# A nanobody against an AraC-family transcriptional regulator

The starting design was a 125-residue nanobody directed at an AraC-family transcriptional regulator from Alphaproteobacteria, possibly one domain of that protein. All structures were computer models, and every effect on binding was predicted from them rather than measured.

Target sequence: MGTVCEAIYADPADPRGSEAWGAELGMSGRTLARRFEAELGMSFRSWRRRLRLFKAIELLGGGMDVTQTAMELGYGSSSAFIYAFRTDMGCGPQTYMRGRMMSLVTR

Starting design: EVQLLESGGGLVQPGGSLRLSCAASGRTFSVFAMGWFRQAPGKGREFVATISGSGSRTYYGDSVKGRFTISRDNSKNTAYLQMNSLRAEDTAVYYCAAGFLRRYGSYVTLNPKYWGQGTQVTVSS

Predicted starting complex, target first:
């Protein structure tokens, strides 16, 4: 299980879901999901979504624009990324990064 | 655990082409990103190319971009390096590696966990 998490952490854009990862490990997607929940305390989908958003903040903070960030994290469009970001963070990525830049300036 | 065996190296004239293969043994080949590094005599090991576990993303070192193509076939547990427009400076031992992608901003390389034994590529006029 740690190797799969390490692989996804290293490549958050990997398109494989729990069924595909289960097949790679010789187990059902349902078995993978159960072990994932037991070991990590959340679903595979939730964990990957949060990881992608964490990585998004890193990439945006490093100067990558929203469109490029969406593509690097495996979203099909900037709109899909913005929607996911807003859903989990409460504001869009540009608004979020503006707040961070204001914080850096005002120290 | 993964064992890697390279093949396809040899002697080729400048401007020529070679295709390297890396056969993997062990379970879960597609979990790992695959890549190629090379080491010329008297030099350090240089990153050449890497491909994500699913095969959906590829990254290249600047010296080979546009000339080399990395690919993989997960059904055959094999990664490939197609080398075109070869030059004398491409002469090196080429090593296959398996591991995880490592990102430095827009630059992406491989953090290797397993290495092959290497295959010699010699480009000579």
């Amino acid at each position: 299980m740690g190797t799969v998490c390490e692989a996804i952490y290293a490549d958050p854009a990997d398109p494989r879901g729990s069924e595909a990862w289960g097949a790679e490990l010789g187990m059902s997607g349902r078995t993978l999901a159960r072990r994932f929940e037991a070991e990590l305390g959340m679903s595979f989908r939730s964990w990957r979504r949060r990881l992608r958003l964490f990585k998004a903040i890193e990439l945006l903070g490093g100067g990558m624009d929203v469109t490029q960030t969406a593509m690097e994290l495996g979203y099909g469009s900037s709109s899909a990324f913005i929607y996911a970001f807003r859903t989990d963070m409460g504001c869009g990525p540009q608004t979020y990064m503006r707040g961070r830049m204001m914080s850096l300036v005002t120290r | 655990e993964v064992q890697l065996l390279e093949s396809g190296g040899g002697l080729v004239q400048p401007g020529g082409s070679l295709r390297l293969s890396c056969a993997a043994s062990g379970r879960t080949f597609s979990v790992f990103a695959m890549g190629w590094f090379r080491q010329a005599p008297g030099k350090g090991r240089e990153f050449v190319a890497t491909i994500s576990g699913s095969g959906s993303r590829t990254y290249y070192g600047d010296s080979v971009k546009g000339r080399f193509t990395i690919s993989r076939d997960n059904s055959k547990n094999t990664a490939y390096l197609q080398m075109n427009s070869l030059r004398a400076e491409d002469t090196a031992v080429y090593y296959c590696a398996a591991g995880f992608l490592r990102r430095y901003g827009s630059y992406v390389t491989l953090n290797p966990k397993y290495w092959g034994q290497g295959t010699q590529v010699t480009v000579s006029s």

Residues are numbered sequentially along each chain, without an antibody numbering scheme.

The nanobody used all three binding loops. In CDR1, S30 hydrogen-bonded to target R16 and E24, V31 rested against target T3 and W21, and F32 also met T3. In CDR2, S54 lay on target P15, while R57 touched target A13, hydrogen-bonded to the M71 backbone and formed a salt bridge with E72. In CDR3, F100 covered the helical target residues T3, E6 and A7, and L101 met target D11. Binder R103 and K113 paired with target E72 and E6, respectively.

Each trial altered the parent, meaning the best design up to that point.

## Trial 1

In the variant with T to N at position 28, the binder's predicted hold on the target was essentially unchanged. The threonine had grazed target E24 and L25, whereas asparagine settled against L25. This closer contact brought no evident benefit, and the starting design remained the parent.

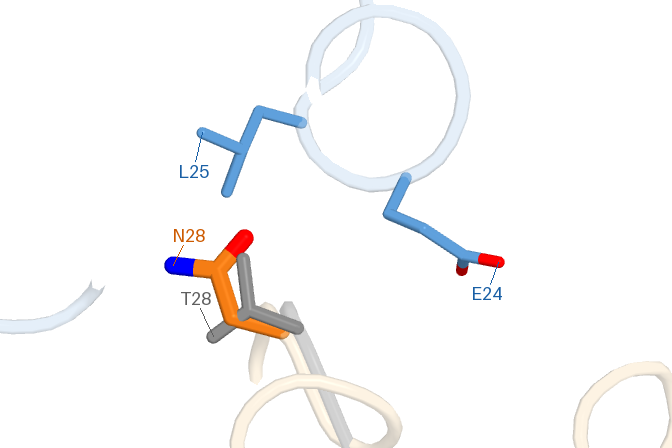
T to N at position 28 near target E24 and L25, with the old side chain gray, the new one orange and target residues blue. Only one of the repeated predictions is pictured each time, with dashes for its possible hydrogen bonds; the discussion ignores those that don't recur across predictions.

## Trial 2

With S to G at position 30 and S to A at position 54, the binder was predicted to outperform the parent. Glycine gave up the serine's side-chain hydrogen bonds, but its backbone now bonded to target E24 as well as R16. Alanine kept the contact with target P15 and added R16. Removing the hydroxyls may have let both loops sit closer, although neither change was tested alone. Both were carried forward.

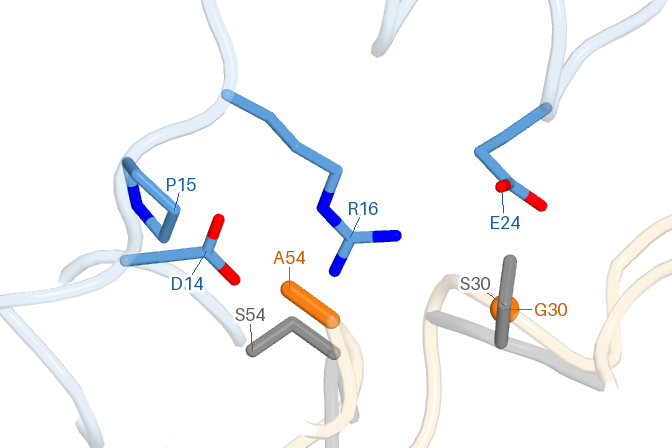
S to G at position 30 and S to A at position 54, with target P15, R16 and E24.

## Trial 3

In terms of predicted binding, R to K at position 103 was neither a gain nor a loss. Lysine preserved the salt bridge to target E72 and added one to D11. Exposed ion pairs often yield little because they displace favorable contacts with water, which may have applied here. The parent was retained.

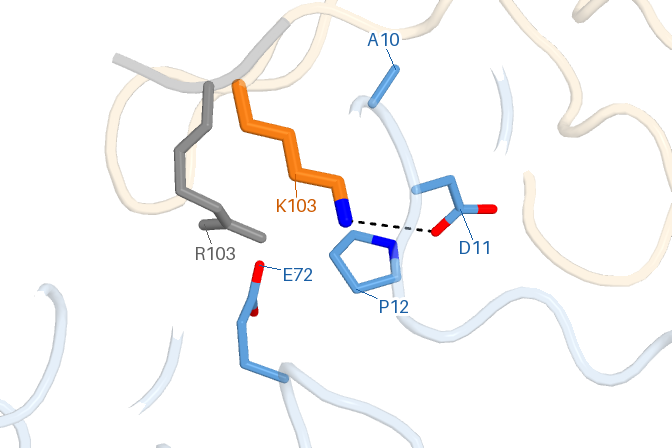
R to K at position 103, with target D11 and E72.

## Trial 4

For F to I at position 32 together with G to K at position 53, the calculation gave a large decrease in binding. In the parent, F32 lay against target T3 and G53 skimmed target R16. The variant could not be placed reliably, so its contacts were unknown. Lysine may have brought unwelcome bulk and positive charge near R16, but the loss of the aromatic ring could also have mattered. Both changes were discarded.

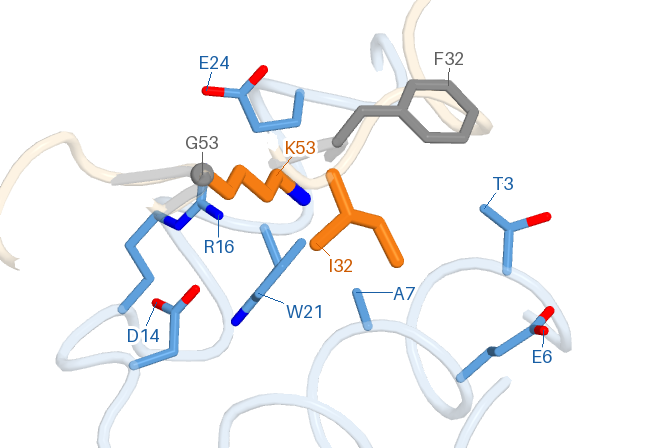
F to I at position 32 and G to K at position 53, laid onto the parent's pose near target T3 and R16.

## Trial 5

Combining T to R at position 28, F to K at position 32, S to E at position 56 and L to Y at position 101 gave far worse predicted binding. No dependable arrangement of the complex emerged. The original residues had bordered target L25, T3, P15 and D11, respectively. Replacing the ring against T3 with a charge was one plausible cause among several, and the set was dropped.

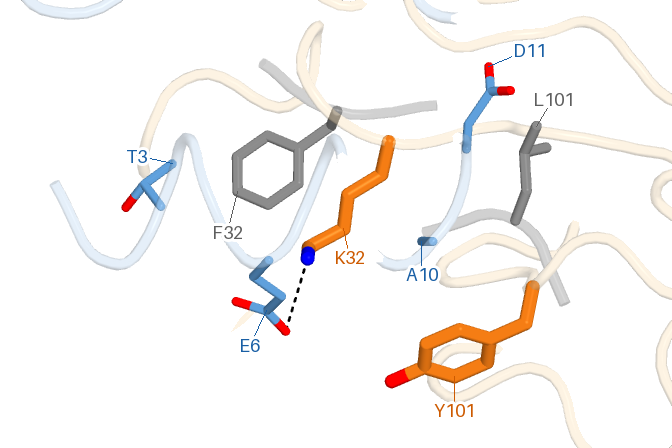
L to Y at position 101 and F to K at position 32, with target T3, E6, A10 and D11.

## Trial 6

In the variant with G to S at position 53, the predicted hold was weaker. Glycine had only brushed target R16, while serine hydrogen-bonded to both D14 and R16. Elsewhere, however, binder F32 lost its contact with target T3. Even a small side chain here seemed to disturb neighboring packing by more than its hydrogen bonds repaid, so glycine stayed.

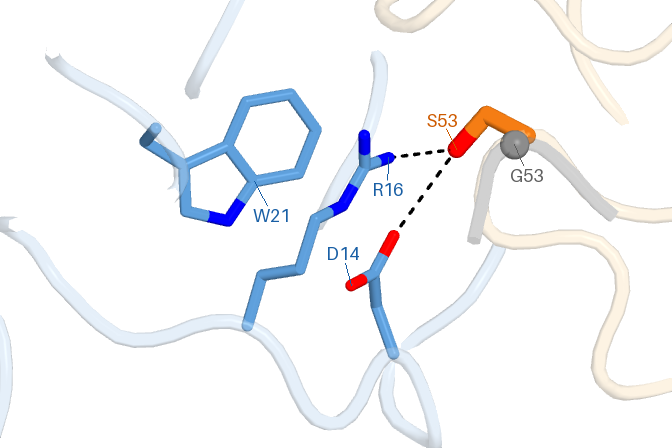
G to S at position 53, with target D14, R16 and W21.

## Trial 7

With S to K at position 52, R to I at position 57, F to Y at position 100 and L to Y at position 101, the binder was predicted to underperform the parent. K52 turned a faint contact with target D11 into a salt bridge, and Y101 still leaned on D11. Y100 hydrogen-bonded to target E6 and kept A7 and A10, but left T3. I57 lost all the arginine's links to target A13, M71 and E72. Those losses may have outweighed the new polar contacts, and none of the changes was kept.

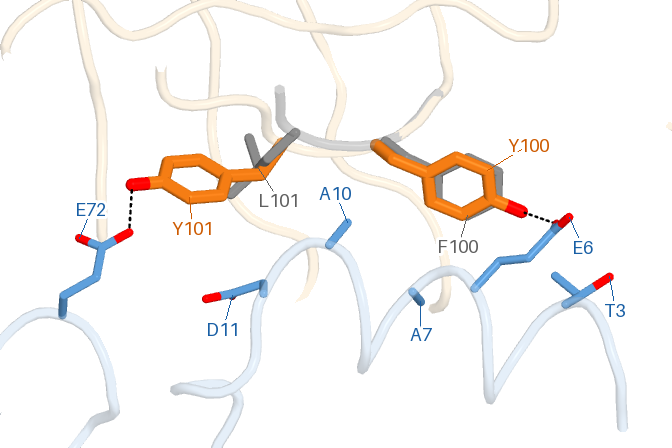
F to Y at position 100 and L to Y at position 101, with target T3, E6, A7, A10 and D11.

## Trial 8

In terms of predicted binding, G to V at position 30 with F to L at position 32 was a step backward. Valine retained the backbone hydrogen bond to target R16, but merely pressed against E24 where glycine had bonded to it. Leucine failed to maintain the phenylalanine's contact with target T3. Either loss could have been responsible, and a new contact between binder S56 and target P15 did not compensate. The parent stood.

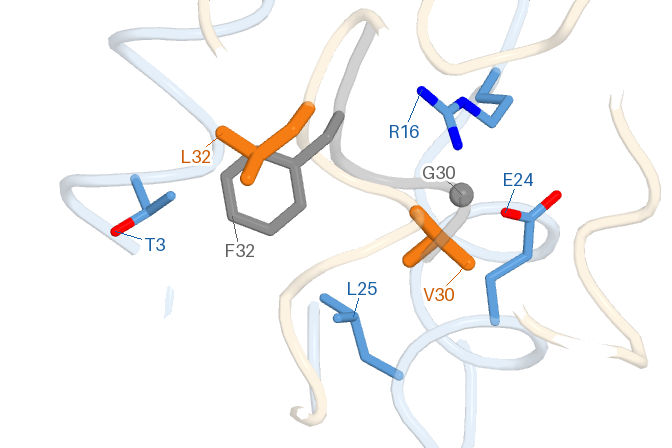
G to V at position 30 and F to L at position 32, with target T3, R16 and E24.

## Trial 9

For A to L at position 54 with F to D at position 100, computed binding fell sharply. The models offered no trustworthy binding geometry. Leucine may have crowded target P15 and R16, where alanine had fitted. Aspartate removed a ring spanning target T3, E6, A7 and A10, and might have repelled E6. The pair was set aside.

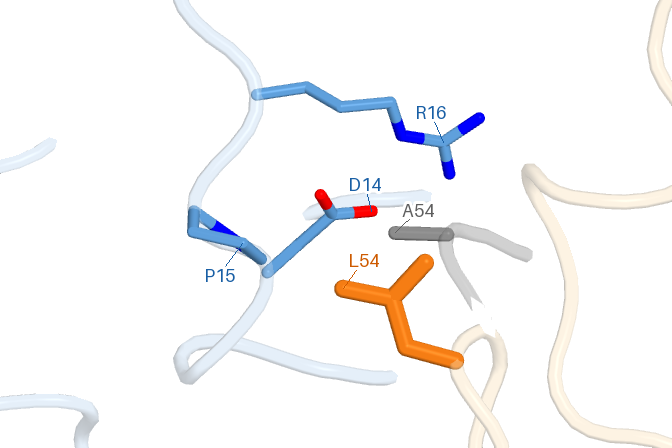
A to L at position 54, with target D14, P15 and R16.

## Trial 10

Pairing S to E at position 56 with R to S at position 103 gave predicted binding equivalent to the parent's. Glutamate lay more fully against target P15 than serine had, but brought its negative charge close to D11. S103 gave up the salt bridge to target E72. That bridge thus appeared dispensable, unless the added packing masked its loss. Neither change was adopted.

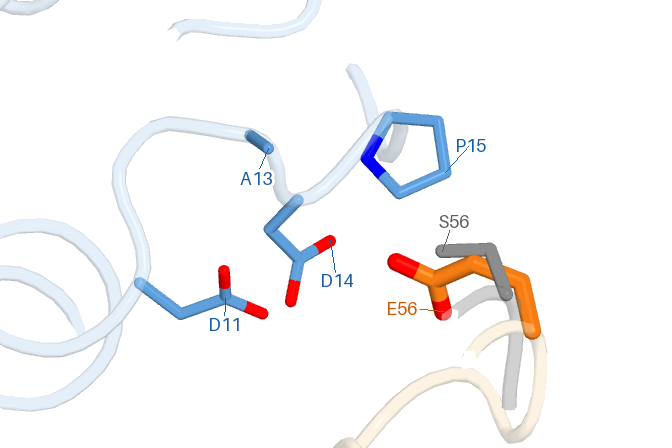
S to E at position 56, with target D11 and P15.

## Trial 11

In the variant with F to L at position 100, the predicted hold was about the same. Leucine kept target E6 and A7 but no longer reached T3 or A10, and binder F32 also left T3. Covering the middle of this helical patch was apparently enough, so aromaticity did not seem essential. Phenylalanine was retained.

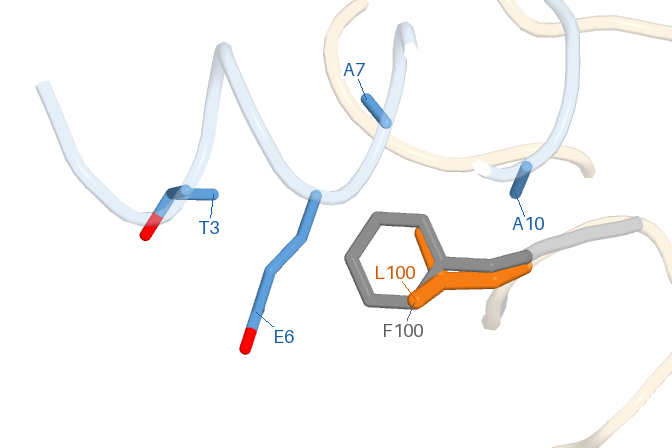
F to L at position 100, with target T3, E6, A7 and A10.

## Trial 12

With V to I at position 31, the binder was predicted to match the parent. Isoleucine preserved the contacts with target T3 and W21 and extended to V4 and L25. This largely nonpolar site accommodated the extra carbon, though the contacts did not explain why it brought no gain. Valine stayed.

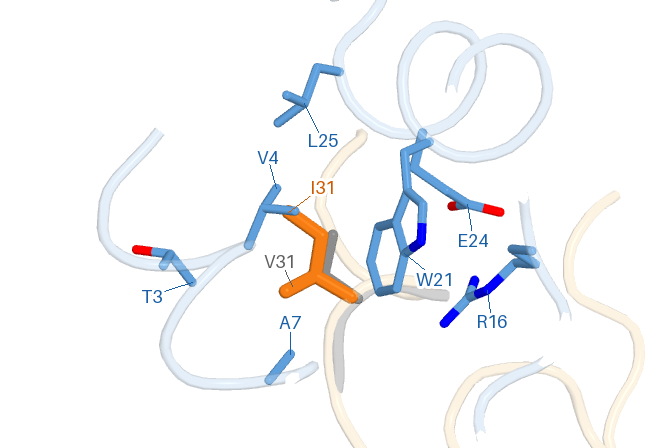
V to I at position 31, with target T3, V4, W21 and L25.

## Trial 13

Together, G to A at position 30, V to A at position 31, G to H at position 53 and R to E at position 57 were a large step backward in predicted binding. The variant's placement was too uncertain to assign contacts. It enlarged both glycines beside target R16, trimmed the side chain against W21 and reversed the charge that had paired with E72. Any of these could have contributed, and all were rejected.

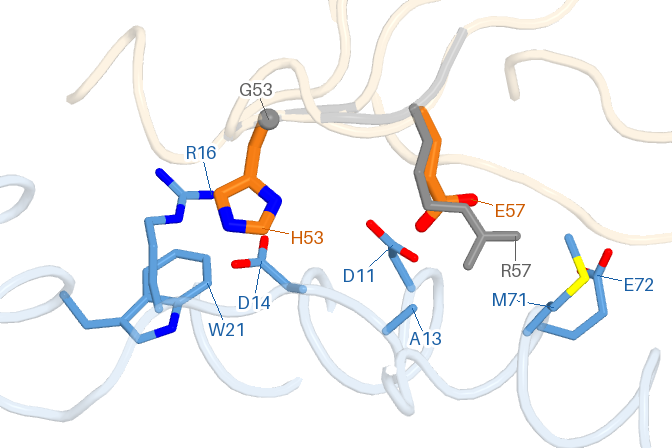
R to E at position 57 and G to H at position 53, laid onto the parent's pose near target R16, M71 and E72.

## Trial 14

For T to V at position 28 with K to R at position 113, the calculation showed no appreciable difference in binding. Valine, like the similarly shaped threonine, only skirted target E24 and L25. Arginine formed a salt bridge with target E6, which the parent's lysine scarcely reached. Again an added ion pair came without a gain, and the parent was kept.

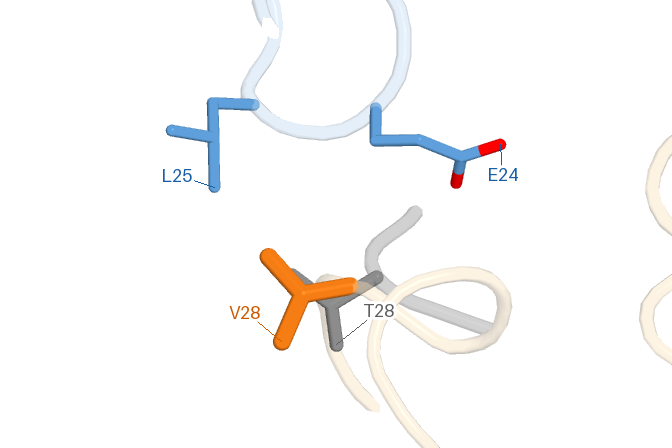
T to V at position 28, with target E24 and L25.

## Trial 15

Combining G to Q at position 53 with R to V at position 57 gave far worse predicted binding. Where glycine had skimmed target R16, glutamine reached A7 and D11 and hydrogen-bonded to the A7 backbone. Valine lost the arginine's grip on target A13, M71 and E72. Binder F32 also parted from T3, and A54 from P15 and R16. The scattered losses suggested a shifted interface, and neither change survived.

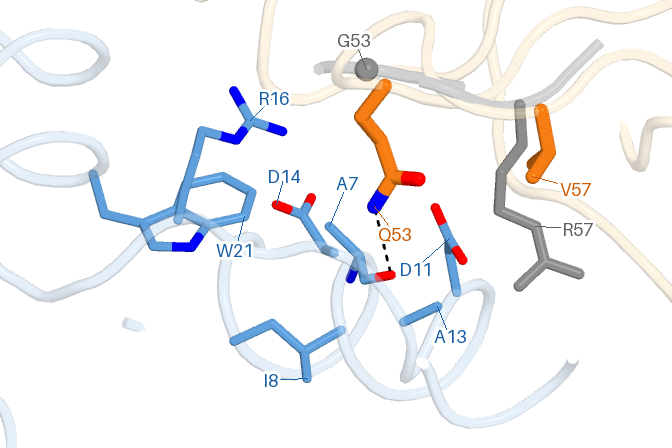
G to Q at position 53 and R to V at position 57, with target A7, D11, A13 and R16.

## Trial 16

In the variant with F to I at position 100, the predicted hold was weaker. Of the helical patch covered by phenylalanine, isoleucine touched only target E6, and binder V31 and F32 both lost T3. Since leucine had been tolerated, shape probably mattered: isoleucine branches nearer the backbone and did not reach A7. Phenylalanine remained.

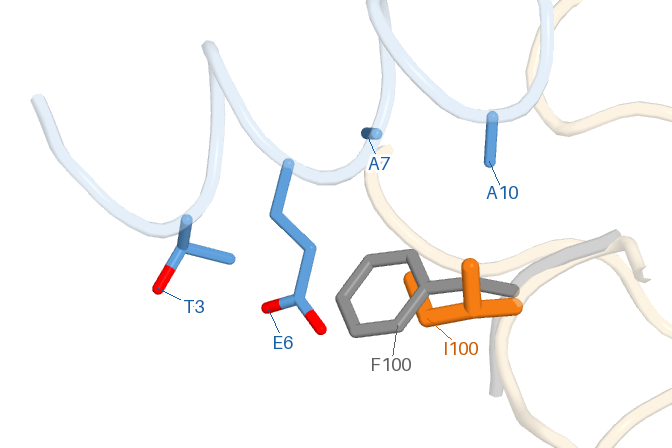
F to I at position 100, with target T3, E6, A7 and A10.

## Trial 17

With T to N at position 28, S to Y at position 56, R to K at position 103 and S to T at position 106, the binder was predicted to outperform the parent. S56 had hardly met target P15, whereas tyrosine lay along D11, A13, D14 and P15, hydrogen-bonding to D11 and the D14 backbone. N28 rested on target L25, and K103 paired with D11 in place of E72. T106 came just within reach of target M64, Q68 and E72, while binder A54 slipped off P15.

The changes at positions 28 and 103 had each been neutral alone, making tyrosine the likeliest contributor, although no variant isolated it. All four entered the new parent.

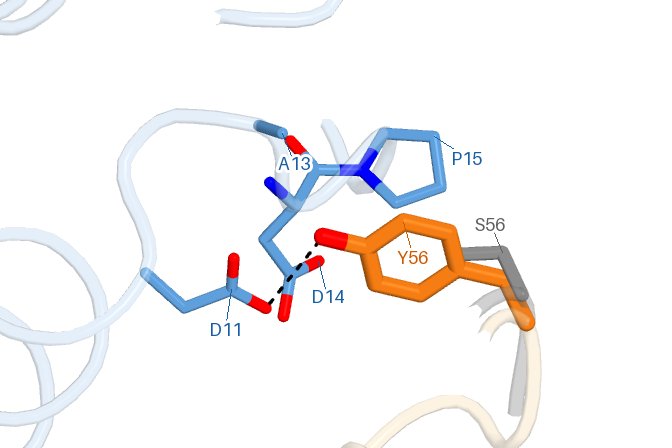
S to Y at position 56, with target D11, A13, D14 and P15.

## Trial 18

In terms of predicted binding, N to R at position 28 with F to D at position 100 was a major setback. No credible model of the complex was obtained. Arginine replaced the residue against target L25, and aspartate again put a negative charge where a ring had covered the helix around E6. The resemblance to trial 9 cast suspicion on aspartate without proving it responsible. Both changes were dropped.

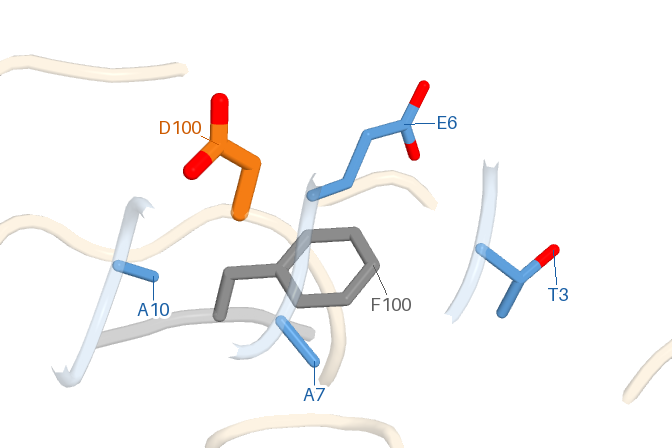
F to D at position 100, with target T3, E6, A7 and A10.

## Trial 19

For S to A at position 52, the calculation gave an increase in binding. Both residues made only glancing contact with target D11, but binder A54 regained its place against P15. Removing a hydroxyl with no evident partner on the target may have let CDR2 settle more snugly. The change was kept.

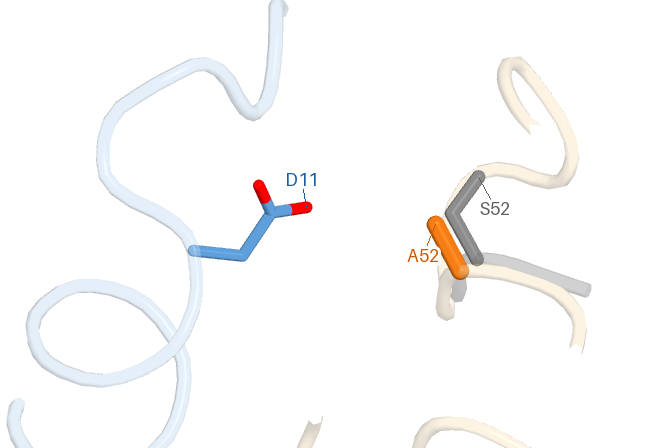
S to A at position 52, with target D11.

## The final design

The variant from trial 19 was the best overall, with predicted binding far better than the start's and a confidently modelled interface. It carried N28, G30, A52, A54, Y56, K103 and T106.

Final design: EVQLLESGGGLVQPGGSLRLSCAASGRNFGVFAMGWFRQAPGKGREFVATIAGAGYRTYYGDSVKGRFTISRDNSKNTAYLQMNSLRAEDTAVYYCAAGFLRKYGTYVTLNPKYWGQGTQVTVSS

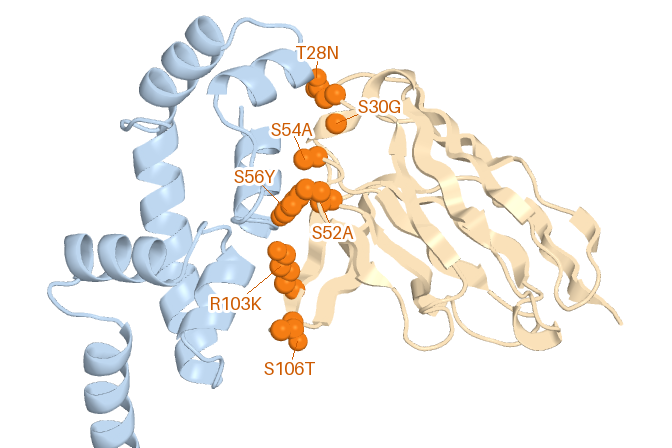
The final complex, with the target pale blue, the binder pale orange and side chains that differ from the start as orange spheres.

## What the target wanted from a binder

Along the target loop from D11 to R16, the predictions favored small binder residues beside one broad, hydrogen-bonding ring. Glycine at position 30 bonded through its backbone to target R16 and E24, glycine at 53 and alanines at 52 and 54 apparently allowed a close approach, and tyrosine at 56 lay along the loop.

On the target's helices, they favored nonpolar side chains: valine or isoleucine at binder position 31 against T3 and W21, phenylalanine at 32 against T3, and phenylalanine or leucine at 100 over E6 and A7. Binder L101 and K103 met target D11, and R57 bonded to the M71 backbone. Every variant lacking R57, F32 or L101 fared worse, though each carried other changes too.

The predictions argued against a side chain at position 53, isoleucine at 100 and, less certainly, aspartate at 100 or added bulk at 30 and 54. Extra salt bridges brought no evident reward, and new hydrogen bonds did not pay when existing packing was lost.